Reading a nanobody interface on a DUF1905 protein

The surface this nanobody covers is a patch of strands bordered by loops on a DUF1905 domain-containing protein from an unclassified Modestobacter. The strands expose a tryptophan, a tyrosine, a methionine and a glutamate, while the loops add a phenylalanine, several prolines and charges of both signs.

Target sequence: MTTTSQPVDAAFSCVIAKDGAFPTYLELPGSAEVLGTRRAVRVAGTLDGHPFAATLMPSGRGPHWLPLKKALCAQIGKSEAGAPVQVHLAERAG

Starting nanobody sequence: DVQLVESGGGLVQPGGSLRLSCAASESIVSSDAMAWYRQGPGEQRELVAVIFTNGATMYADSVKGRFTISRDNAKNMVYLLMSNLRPEDTAVYYCNRRNGGPWGQGTQVTVSS

This is the structural model for those sequences.
């Protein structure tokens, strides 16, 4: 992988969102201001201390979304709507 | 104030296809994540599909592989291409910004034999 990454030290207190049959996700409050962009951002860090890497999805005027796939939910031991998840971002690309 | 007008619904047989359209009164389609929702008889409105500002998409598991959300930023339009329709897809379909806005009247999709 030939990407330029930058260190970042950003933390977000999130809750798991689930809308009916829609897949689970996190909204990262204030992420556009913290990251300085409303565009998609590739990030790496931890969810409840468990390492992850993902692309944060740009919602426009709202917070970025972090899709929570089943494997990631299993890794952090949480999948229920409203469950708290602590997000720490250590690196970003772009 | 933003207005959203859904169209393209109708009566279709199981296995059929429909393309729903959503016209927005302002240039919001390029600047916000857009979504389709549906509300079946006696049910709550539920999220069906999202298209993010970068073009990435997410779908409810019940429609993944059958429905495709897309948009045309120049025309300020959002679309939902529905294929292999089933009776449980019967609902009033609405589009909206993921982050607010009033609801339109929706467009009725009825799937029956």
């Amino acid at each position: 992988m030939t990407t330029t990454s930058q260190p970042v030290d950003a933390a977000f207190s999130c809750v798991i969102a689930k809308d009916g049959a829609f897949p689970t996700y996190l909204e990262l409050p204030g992420s556009a201001e913290v990251l300085g962009t409303r565009r998609a951002v590739r990030v790496a860090g931890t969810l409840d201390g468990h390492p992850f890497a993902a692309t944060l999805m740009p919602s426009g005027r709202g917070p970025h979304w972090l899709p929570l796939k089943k494997a990631l939910c299993a890794q952090i031991g949480k999948s229920e709507a409203g469950a708290p998840v602590q997000v720490h971002l250590a690196e970003r690309a772009g | 104030d933003v207005q959203l007008v859904e169209s393209g619904g109708g009566l279709v047989q199981p296995g059929g296809s429909l393309r729903l359209s959503c016209a927005a009164s302002e240039s919001i389609v390029s600047s916000d994540a857009m979504a389709w929702y549906r509300q079946g008889p006696g049910e709550q409105r539920e999220l069906v599909a999202v298209i993010f500002t970068n073009g990435a998409t997410m779908y409810a598991d019940s429609v993944k592989g059958r429905f495709t959300i897309s948009r045309d930023n120049a025309k300020n339009m959002v679309y939902l291409l529905m294929s292999n329709l089933r009776p449980e897809d019967t609902a009033v379909y609405y589009c909206n910004r993921r982050n607010g806005g009033p609801w339109g009247q929706g467009t009725q999709v009825t799937v029956s034999s």

Numbering runs sequentially along each chain and follows no antibody scheme. Every structure and effect described here is computed, not measured. Each trial makes substitutions in the parent, meaning the best design so far, within the nanobody's binding loops, CDR1, CDR2 and CDR3.

In trial 1, Thr53Val + Asn54Phe + Arg98Lys may render the binder far less potent than the parent, according to the prediction. In the parent's CDR2, Thr53 hydrogen-bonds to the backbone of target Pro58 and Asn54 rests against that proline. In CDR3, Arg98 bonds to target Tyr25 and lies against Trp65. The variant has no reliable pose, so its contacts are unknown and no single substitution can be blamed.

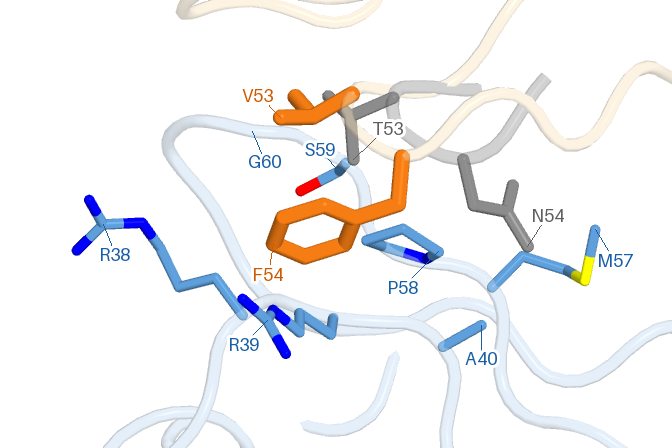
Binder Asn54Phe + Thr53Val near target Met57, Pro58 and Ser59, with old side chains gray, new ones orange and target residues blue. Throughout, dashed lines are the polar contacts of just the one model drawn; the text follows the consensus of the predictions, so the two can differ.

Where Asn54Val + Ala56Arg is made, in trial 2, predicted affinity drops sharply. Binder Asn54 loses its polar amide beside target Pro58, and binder Ala56, which only grazes target Met57, becomes long and charged. Either could disturb CDR2, but the variant cannot be placed well enough to tell.

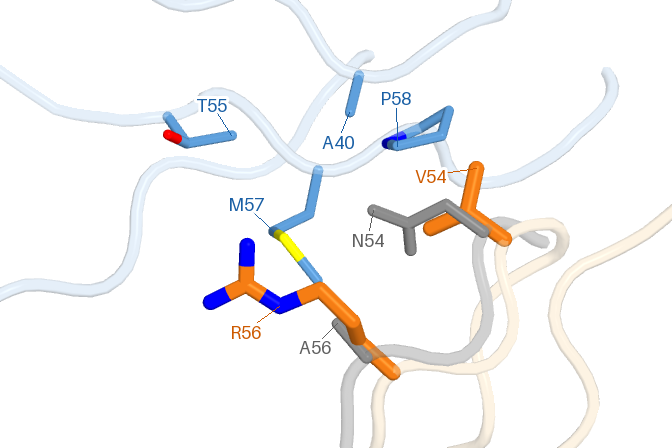
Binder Asn54Val + Ala56Arg near target Thr55, Met57 and Pro58.

Adding Val50Gly + Arg98Glu in trial 3 is expected to make binding much weaker. Glycine removes the side chain that the parent sets against target Phe22 and Trp65, while glutamate reverses a charge near target Asp19 and Glu27. Lost packing and repulsion are both plausible, though no dependable pose emerges to confirm them.

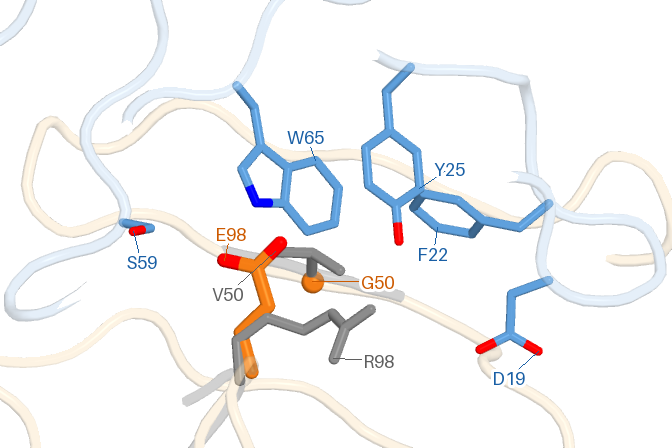
Binder Arg98Glu + Val50Gly, laid onto the parent's pose, with target Asp19, Phe22, Tyr25 and Trp65.

In trial 4, Met58Asp + Asn99Leu is predicted to leave the binder far less potent. The parent's Met58 lies against target Phe22, Pro23, Trp65 and Pro67, a nonpolar cluster likely to suit a short, charged aspartate poorly. Leucine also lacks the polar side chain of binder Asn99, which hydrogen-bonds to target Ser59. Where the variant sits is uncertain.

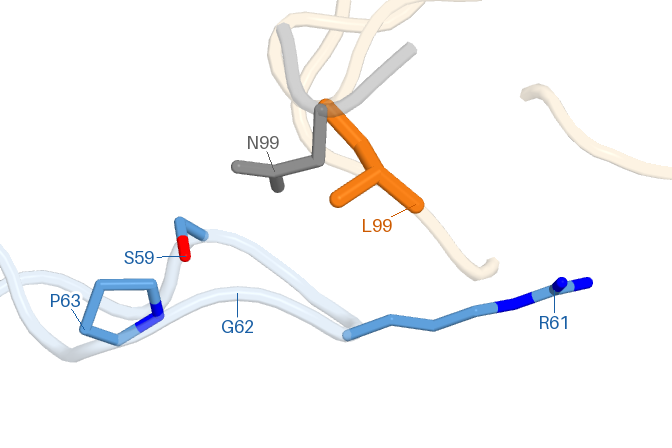
Binder Asn99Leu near target Ser59, Arg61, Gly62 and Pro63.

With Thr53Glu + Asn54Ile + Tyr59Phe, in trial 5, computed affinity falls steeply. Two binder residues that meet target Pro58 change together, and binder Tyr59, in light contact with target Phe22 and Pro23, loses its hydroxyl. The fit around the proline may suffer, but there is no trustworthy pose to inspect.

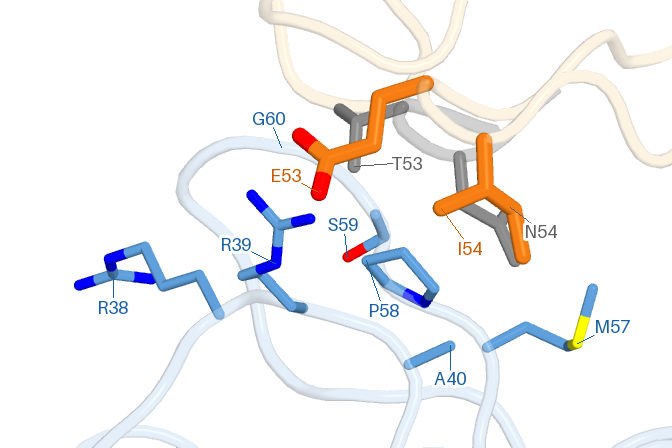
Binder Thr53Glu + Asn54Ile near target Arg38, Met57 and Pro58.

Adding Val50Ile + Phe52Arg + Asn99His in trial 6 should make modelled binding much weaker. The parent's Phe52 nestles against target Met57, Pro58 and Trp65, where a charged arginine would probably be costly to bury. The other substitutions alter side chains that meet target Phe22, Trp65 and Ser59, and with the pose unresolved, the cause stays open.

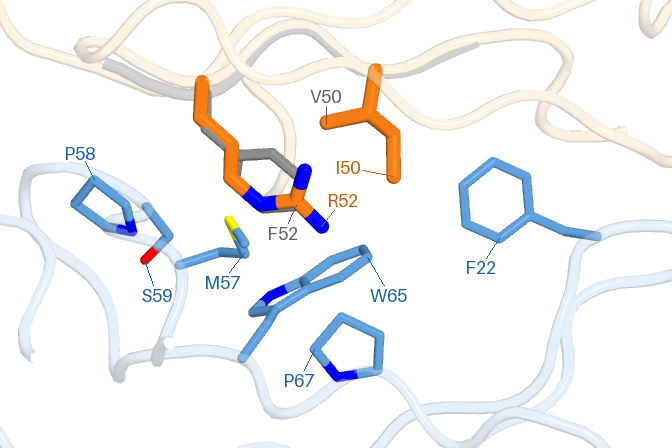
Binder Phe52Arg + Val50Ile, laid onto the parent's pose, with target Phe22, Met57, Pro58 and Trp65.

In trial 7, Asp32Gly + Phe52Leu + Tyr59Phe is expected to render the binder far less potent. Glycine cannot keep the salt bridge from Asp32 in CDR1 to target Arg61, and leucine offers less surface than binder Phe52. The variant finds no convincing placement, so the cost of each change is unknown.

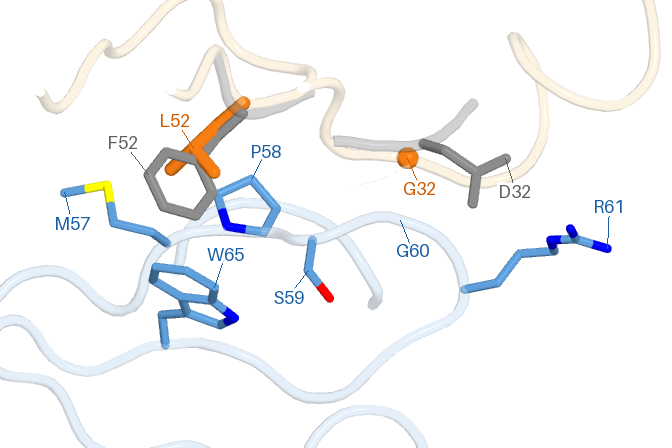
Binder Phe52Leu + Asp32Gly, laid onto the parent's pose, with target Met57, Pro58, Arg61 and Trp65.

Where Ser31Tyr + Phe52Leu + Thr53Val is made, in trial 8, predicted affinity sinks far below the parent's. Binder Ser31 only brushes target Gly60 and Arg61, whereas the other two positions engage target Pro58 directly. Losing the aromatic ring and the threonine hydroxyl there may matter, although the new contacts cannot be read reliably.

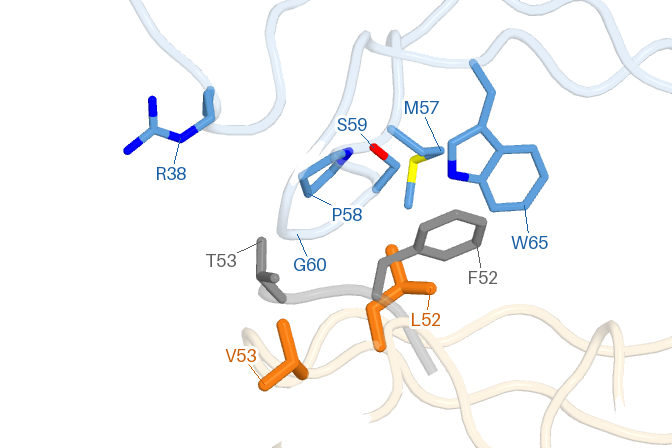
Binder Phe52Leu + Thr53Val near target Met57, Pro58 and Trp65.

Adding Ala33Leu in trial 9 is predicted to make binding tighter. Ala33 in CDR1 touches target Ser59 and shares a backbone hydrogen bond with it. Leucine keeps both contacts and also reaches target Trp65, suggesting that it fills spare room beside the ring. Elsewhere, binder Arg98 gains a salt bridge to target Asp19, and binder Asn99 loses its bond to the backbone of target Ser59. This variant replaces the starting design as the parent.

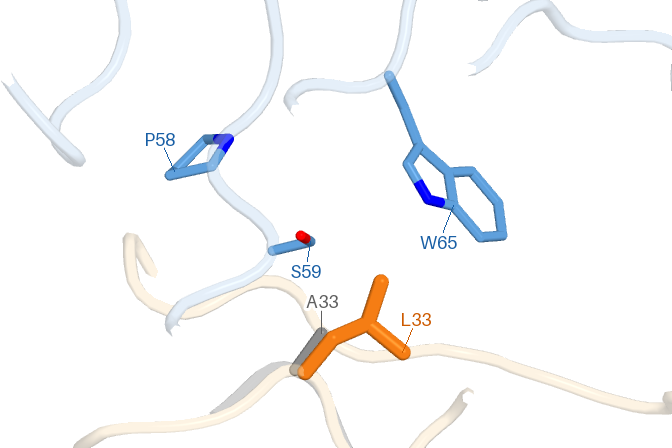
Binder Ala33Leu near target Pro58, Ser59 and Trp65.

In trial 10, Thr53Met + Arg98Tyr is computed to leave the binder far less potent than the new parent. Methionine has no hydroxyl to offer the backbone of target Pro58, and tyrosine puts a neutral ring where a flexible, positive side chain met target Asp19, Tyr25 and Trp65. Both are possible causes, and no reliable pose distinguishes them.

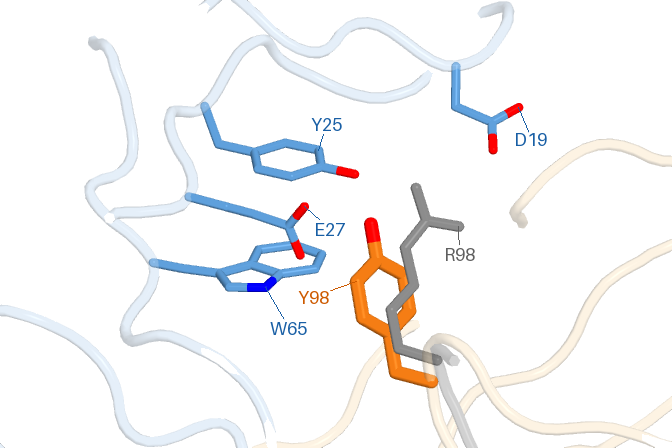
Binder Arg98Tyr, laid onto the parent's pose, with target Asp19, Tyr25, Glu27 and Trp65.

With Ser31Ile + Asn54Asp + Arg98Lys, in trial 11, modelled affinity drops a long way. The binder gains a nonpolar group at the interface edge and a negative charge beside target Pro58, while lysine preserves the positive charge near target Asp19. The placement is uncertain, and the contacts do not explain the loss.

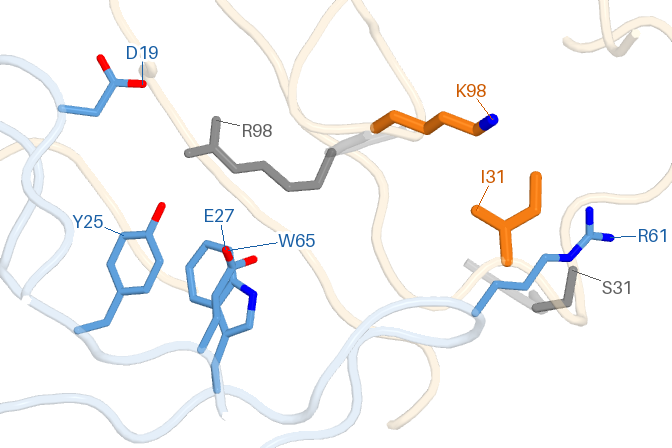
Binder Arg98Lys + Ser31Ile, laid onto the parent's pose, with target Asp19, Tyr25, Arg61 and Trp65.

Adding Arg98Gly in trial 12 should make predicted binding much weaker. The arginine's contacts with target Asp19, Tyr25 and Trp65 disappear, and the binder adopts a different pose in which its Gly98 makes a backbone hydrogen bond with target Ala53. Because this substitution stands alone, the loss belongs to it. A long side chain here may help hold the pose, and glycine may also loosen CDR3.

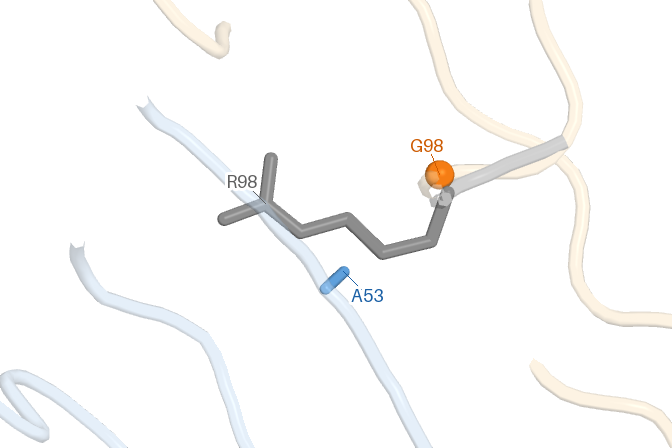
Binder Arg98Gly beside target Ala53, with the parent laid onto the variant's pose.

In trial 13, Asp32Ser + Phe52Trp + Arg97Tyr is predicted to render the binder far less potent. Target Arg61 loses both its salt-bridge partner, binder Asp32, and a nearby like charge, binder Arg97. Tryptophan might also crowd target Met57, Pro58 and Trp65, but without a settled pose that remains a guess.

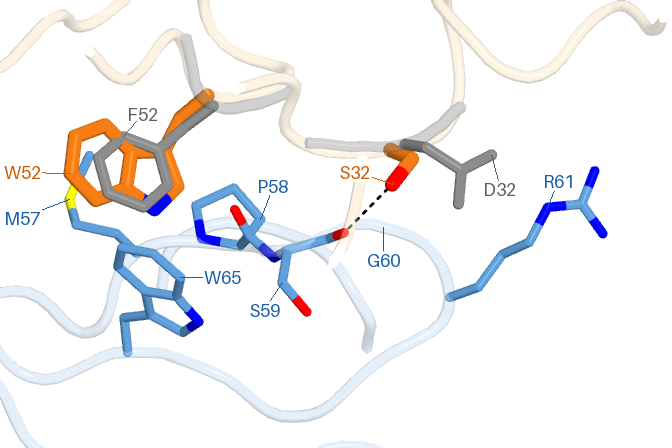
Binder Phe52Trp + Asp32Ser near target Met57, Pro58, Arg61 and Trp65.

Where Val50Tyr + Asn54Asp is made, in trial 14, expected affinity falls sharply. The parent's compact Val50 already touches target Phe22 and Trp65, so tyrosine may be too large. The new charge beside target Pro58 is another candidate, and the variant yields no clear arrangement.

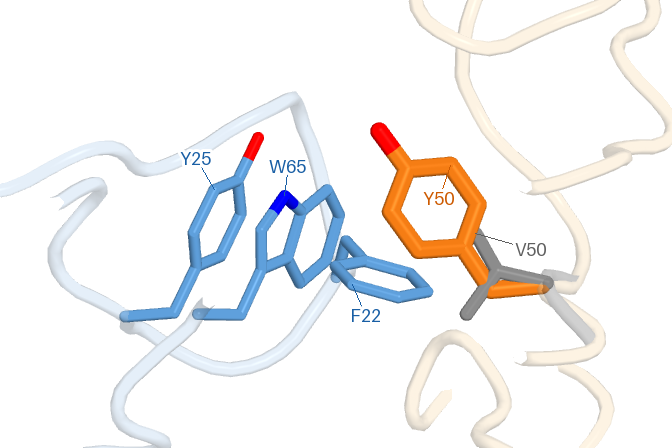
Binder Val50Tyr, laid onto the parent's pose, with target Phe22, Tyr25 and Trp65.

Adding Ser31Trp + Phe52Tyr + Asn54Trp in trial 15 is expected to weaken binding greatly. All three side chains grow, including two that already rest on target Pro58. Crowding is a reasonable inference, although the pose is too uncertain to show it.

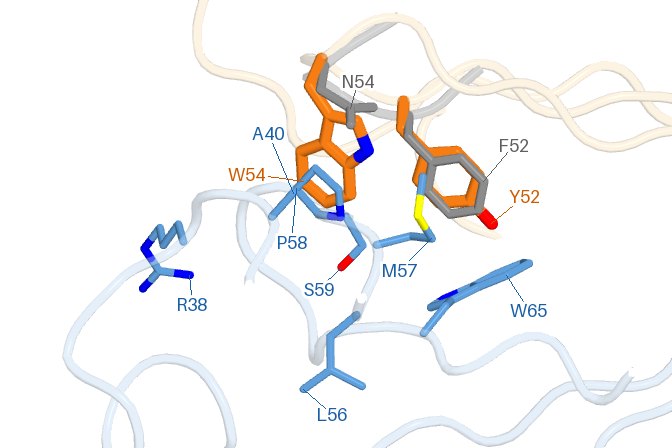
Binder Asn54Trp + Phe52Tyr, laid onto the parent's pose, with target Ala40, Met57, Pro58 and Trp65.

In trial 16, Thr53Asp + Ala56Arg + Arg98Lys may leave the binder far less potent, as modelled. Binder Asp53 touches target Pro58 but lacks threonine's hydrogen bonds to it, and binder Arg56 now leans on target Met57. Lysine keeps the contact with target Trp65 but not those with Asp19 and Tyr25. Binder Leu33 also loses its backbone bond to target Ser59, and binder Ala60 its contact with target Phe22. A loosened hold on the target's Pro58 and Ser59 may account for the result.

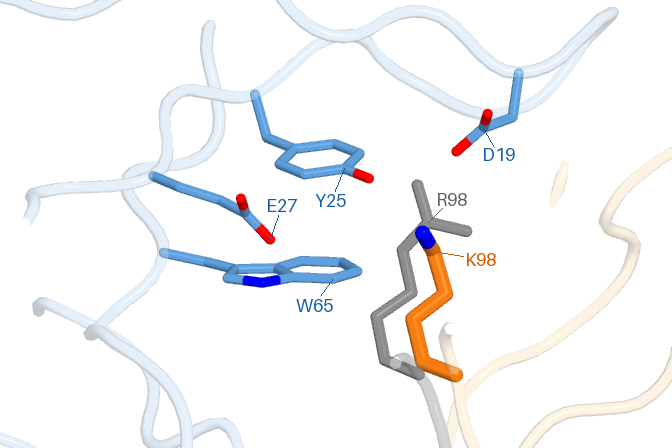
Binder Arg98Lys near target Asp19, Tyr25, Glu27 and Trp65.

Where Asp32Trp + Asn99Tyr is made, in trial 17, predicted affinity climbs. The parent's Asn99 only skims target Glu27, whereas tyrosine hydrogen-bonds to target Glu27 and Trp65 and lies against Glu27, Ser59, Gly62 and Pro63. Binder Trp32 gives up the salt bridge but still rests on target Arg61, and binder Arg97 no longer sits close to that like charge. The tyrosine's reach is an appealing explanation, though neither substitution is tested alone. Both join Ala33Leu in the parent.

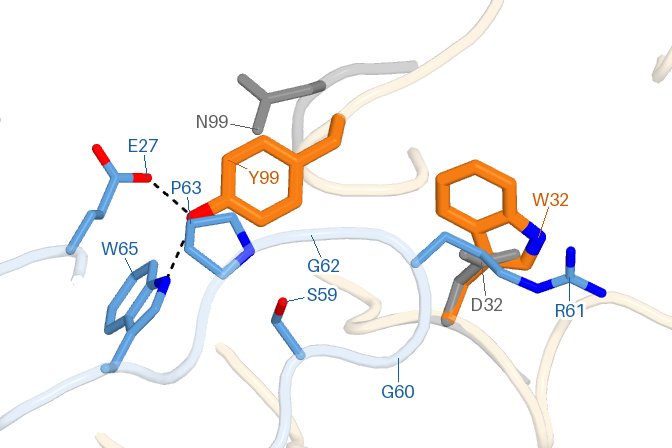
Binder Asn99Tyr + Asp32Trp near target Glu27, Ser59, Arg61, Pro63 and Trp65.

Adding Ser31Arg + Tyr59Arg + Arg98Lys in trial 18 should make computed binding tighter. Binder Arg31 brings a like charge near target Arg61, and binder Arg59, like the tyrosine before it, hardly meets target Phe22 and Pro23. Binder Lys98 stays against target Trp65 but gives up the bonds to Asp19 and Tyr25, and binder Ala60 loses contact with target Phe22. These contacts do not explain the gain, but they show that the polar bonds of binder Arg98 are dispensable in this setting. All three substitutions are kept.

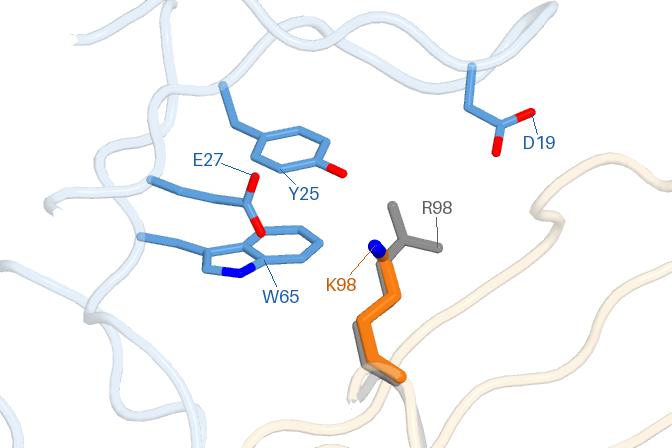
Binder Arg98Lys alongside target Asp19, Tyr25, Glu27 and Trp65.

The best design overall carries Ser31Arg + Asp32Trp + Ala33Leu + Tyr59Arg + Arg98Lys + Asn99Tyr. It is predicted to bind far better than the starting nanobody, with a confidently modelled interface.

Final sequence: DVQLVESGGGLVQPGGSLRLSCAASESIVSRWLMAWYRQGPGEQRELVAVIFTNGATMRADSVKGRFTISRDNAKNMVYLLMSNLRPEDTAVYYCNRKYGGPWGQGTQVTVSS

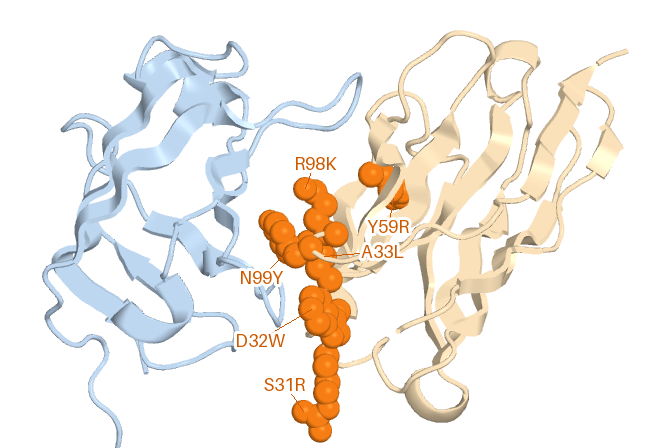
The whole final complex, with the target pale blue, the binder pale orange and side chains that differ from the start as orange spheres.

The predictions favor a binder that covers target Trp65 and its neighbors Phe22, Met57 and Pro58 with well-fitted nonpolar side chains. Binder Leu33, Val50, Phe52 and Met58 do this, and leucine at 33 is the only gain traced to a single substitution. Hydrogen bonds through the binder's backbone frame the patch, joining its Leu33, Leu47, Thr53 and Asp61 to target Ser59, Asp19, Pro58 and Ala21, respectively. At binder position 98, the favored designs lay a long, positive arginine or lysine against target Trp65. They also benefit from the pairing of binder Tyr99, reaching target Glu27 and Trp65, with binder Trp32 against target Arg61. The arginines at binder positions 31 and 59 have no established role.

The clearest thing to avoid is glycine at binder position 98. Every variant that alters binder Val50, Phe52, Thr53, Asn54, Ala56 or Met58 also fares far worse, though always with several substitutions at once, so none of these residues is shown to be irreplaceable. On this evidence, the predictions favor leaving that stretch of CDR2 intact and extending contact from CDR1 and CDR3.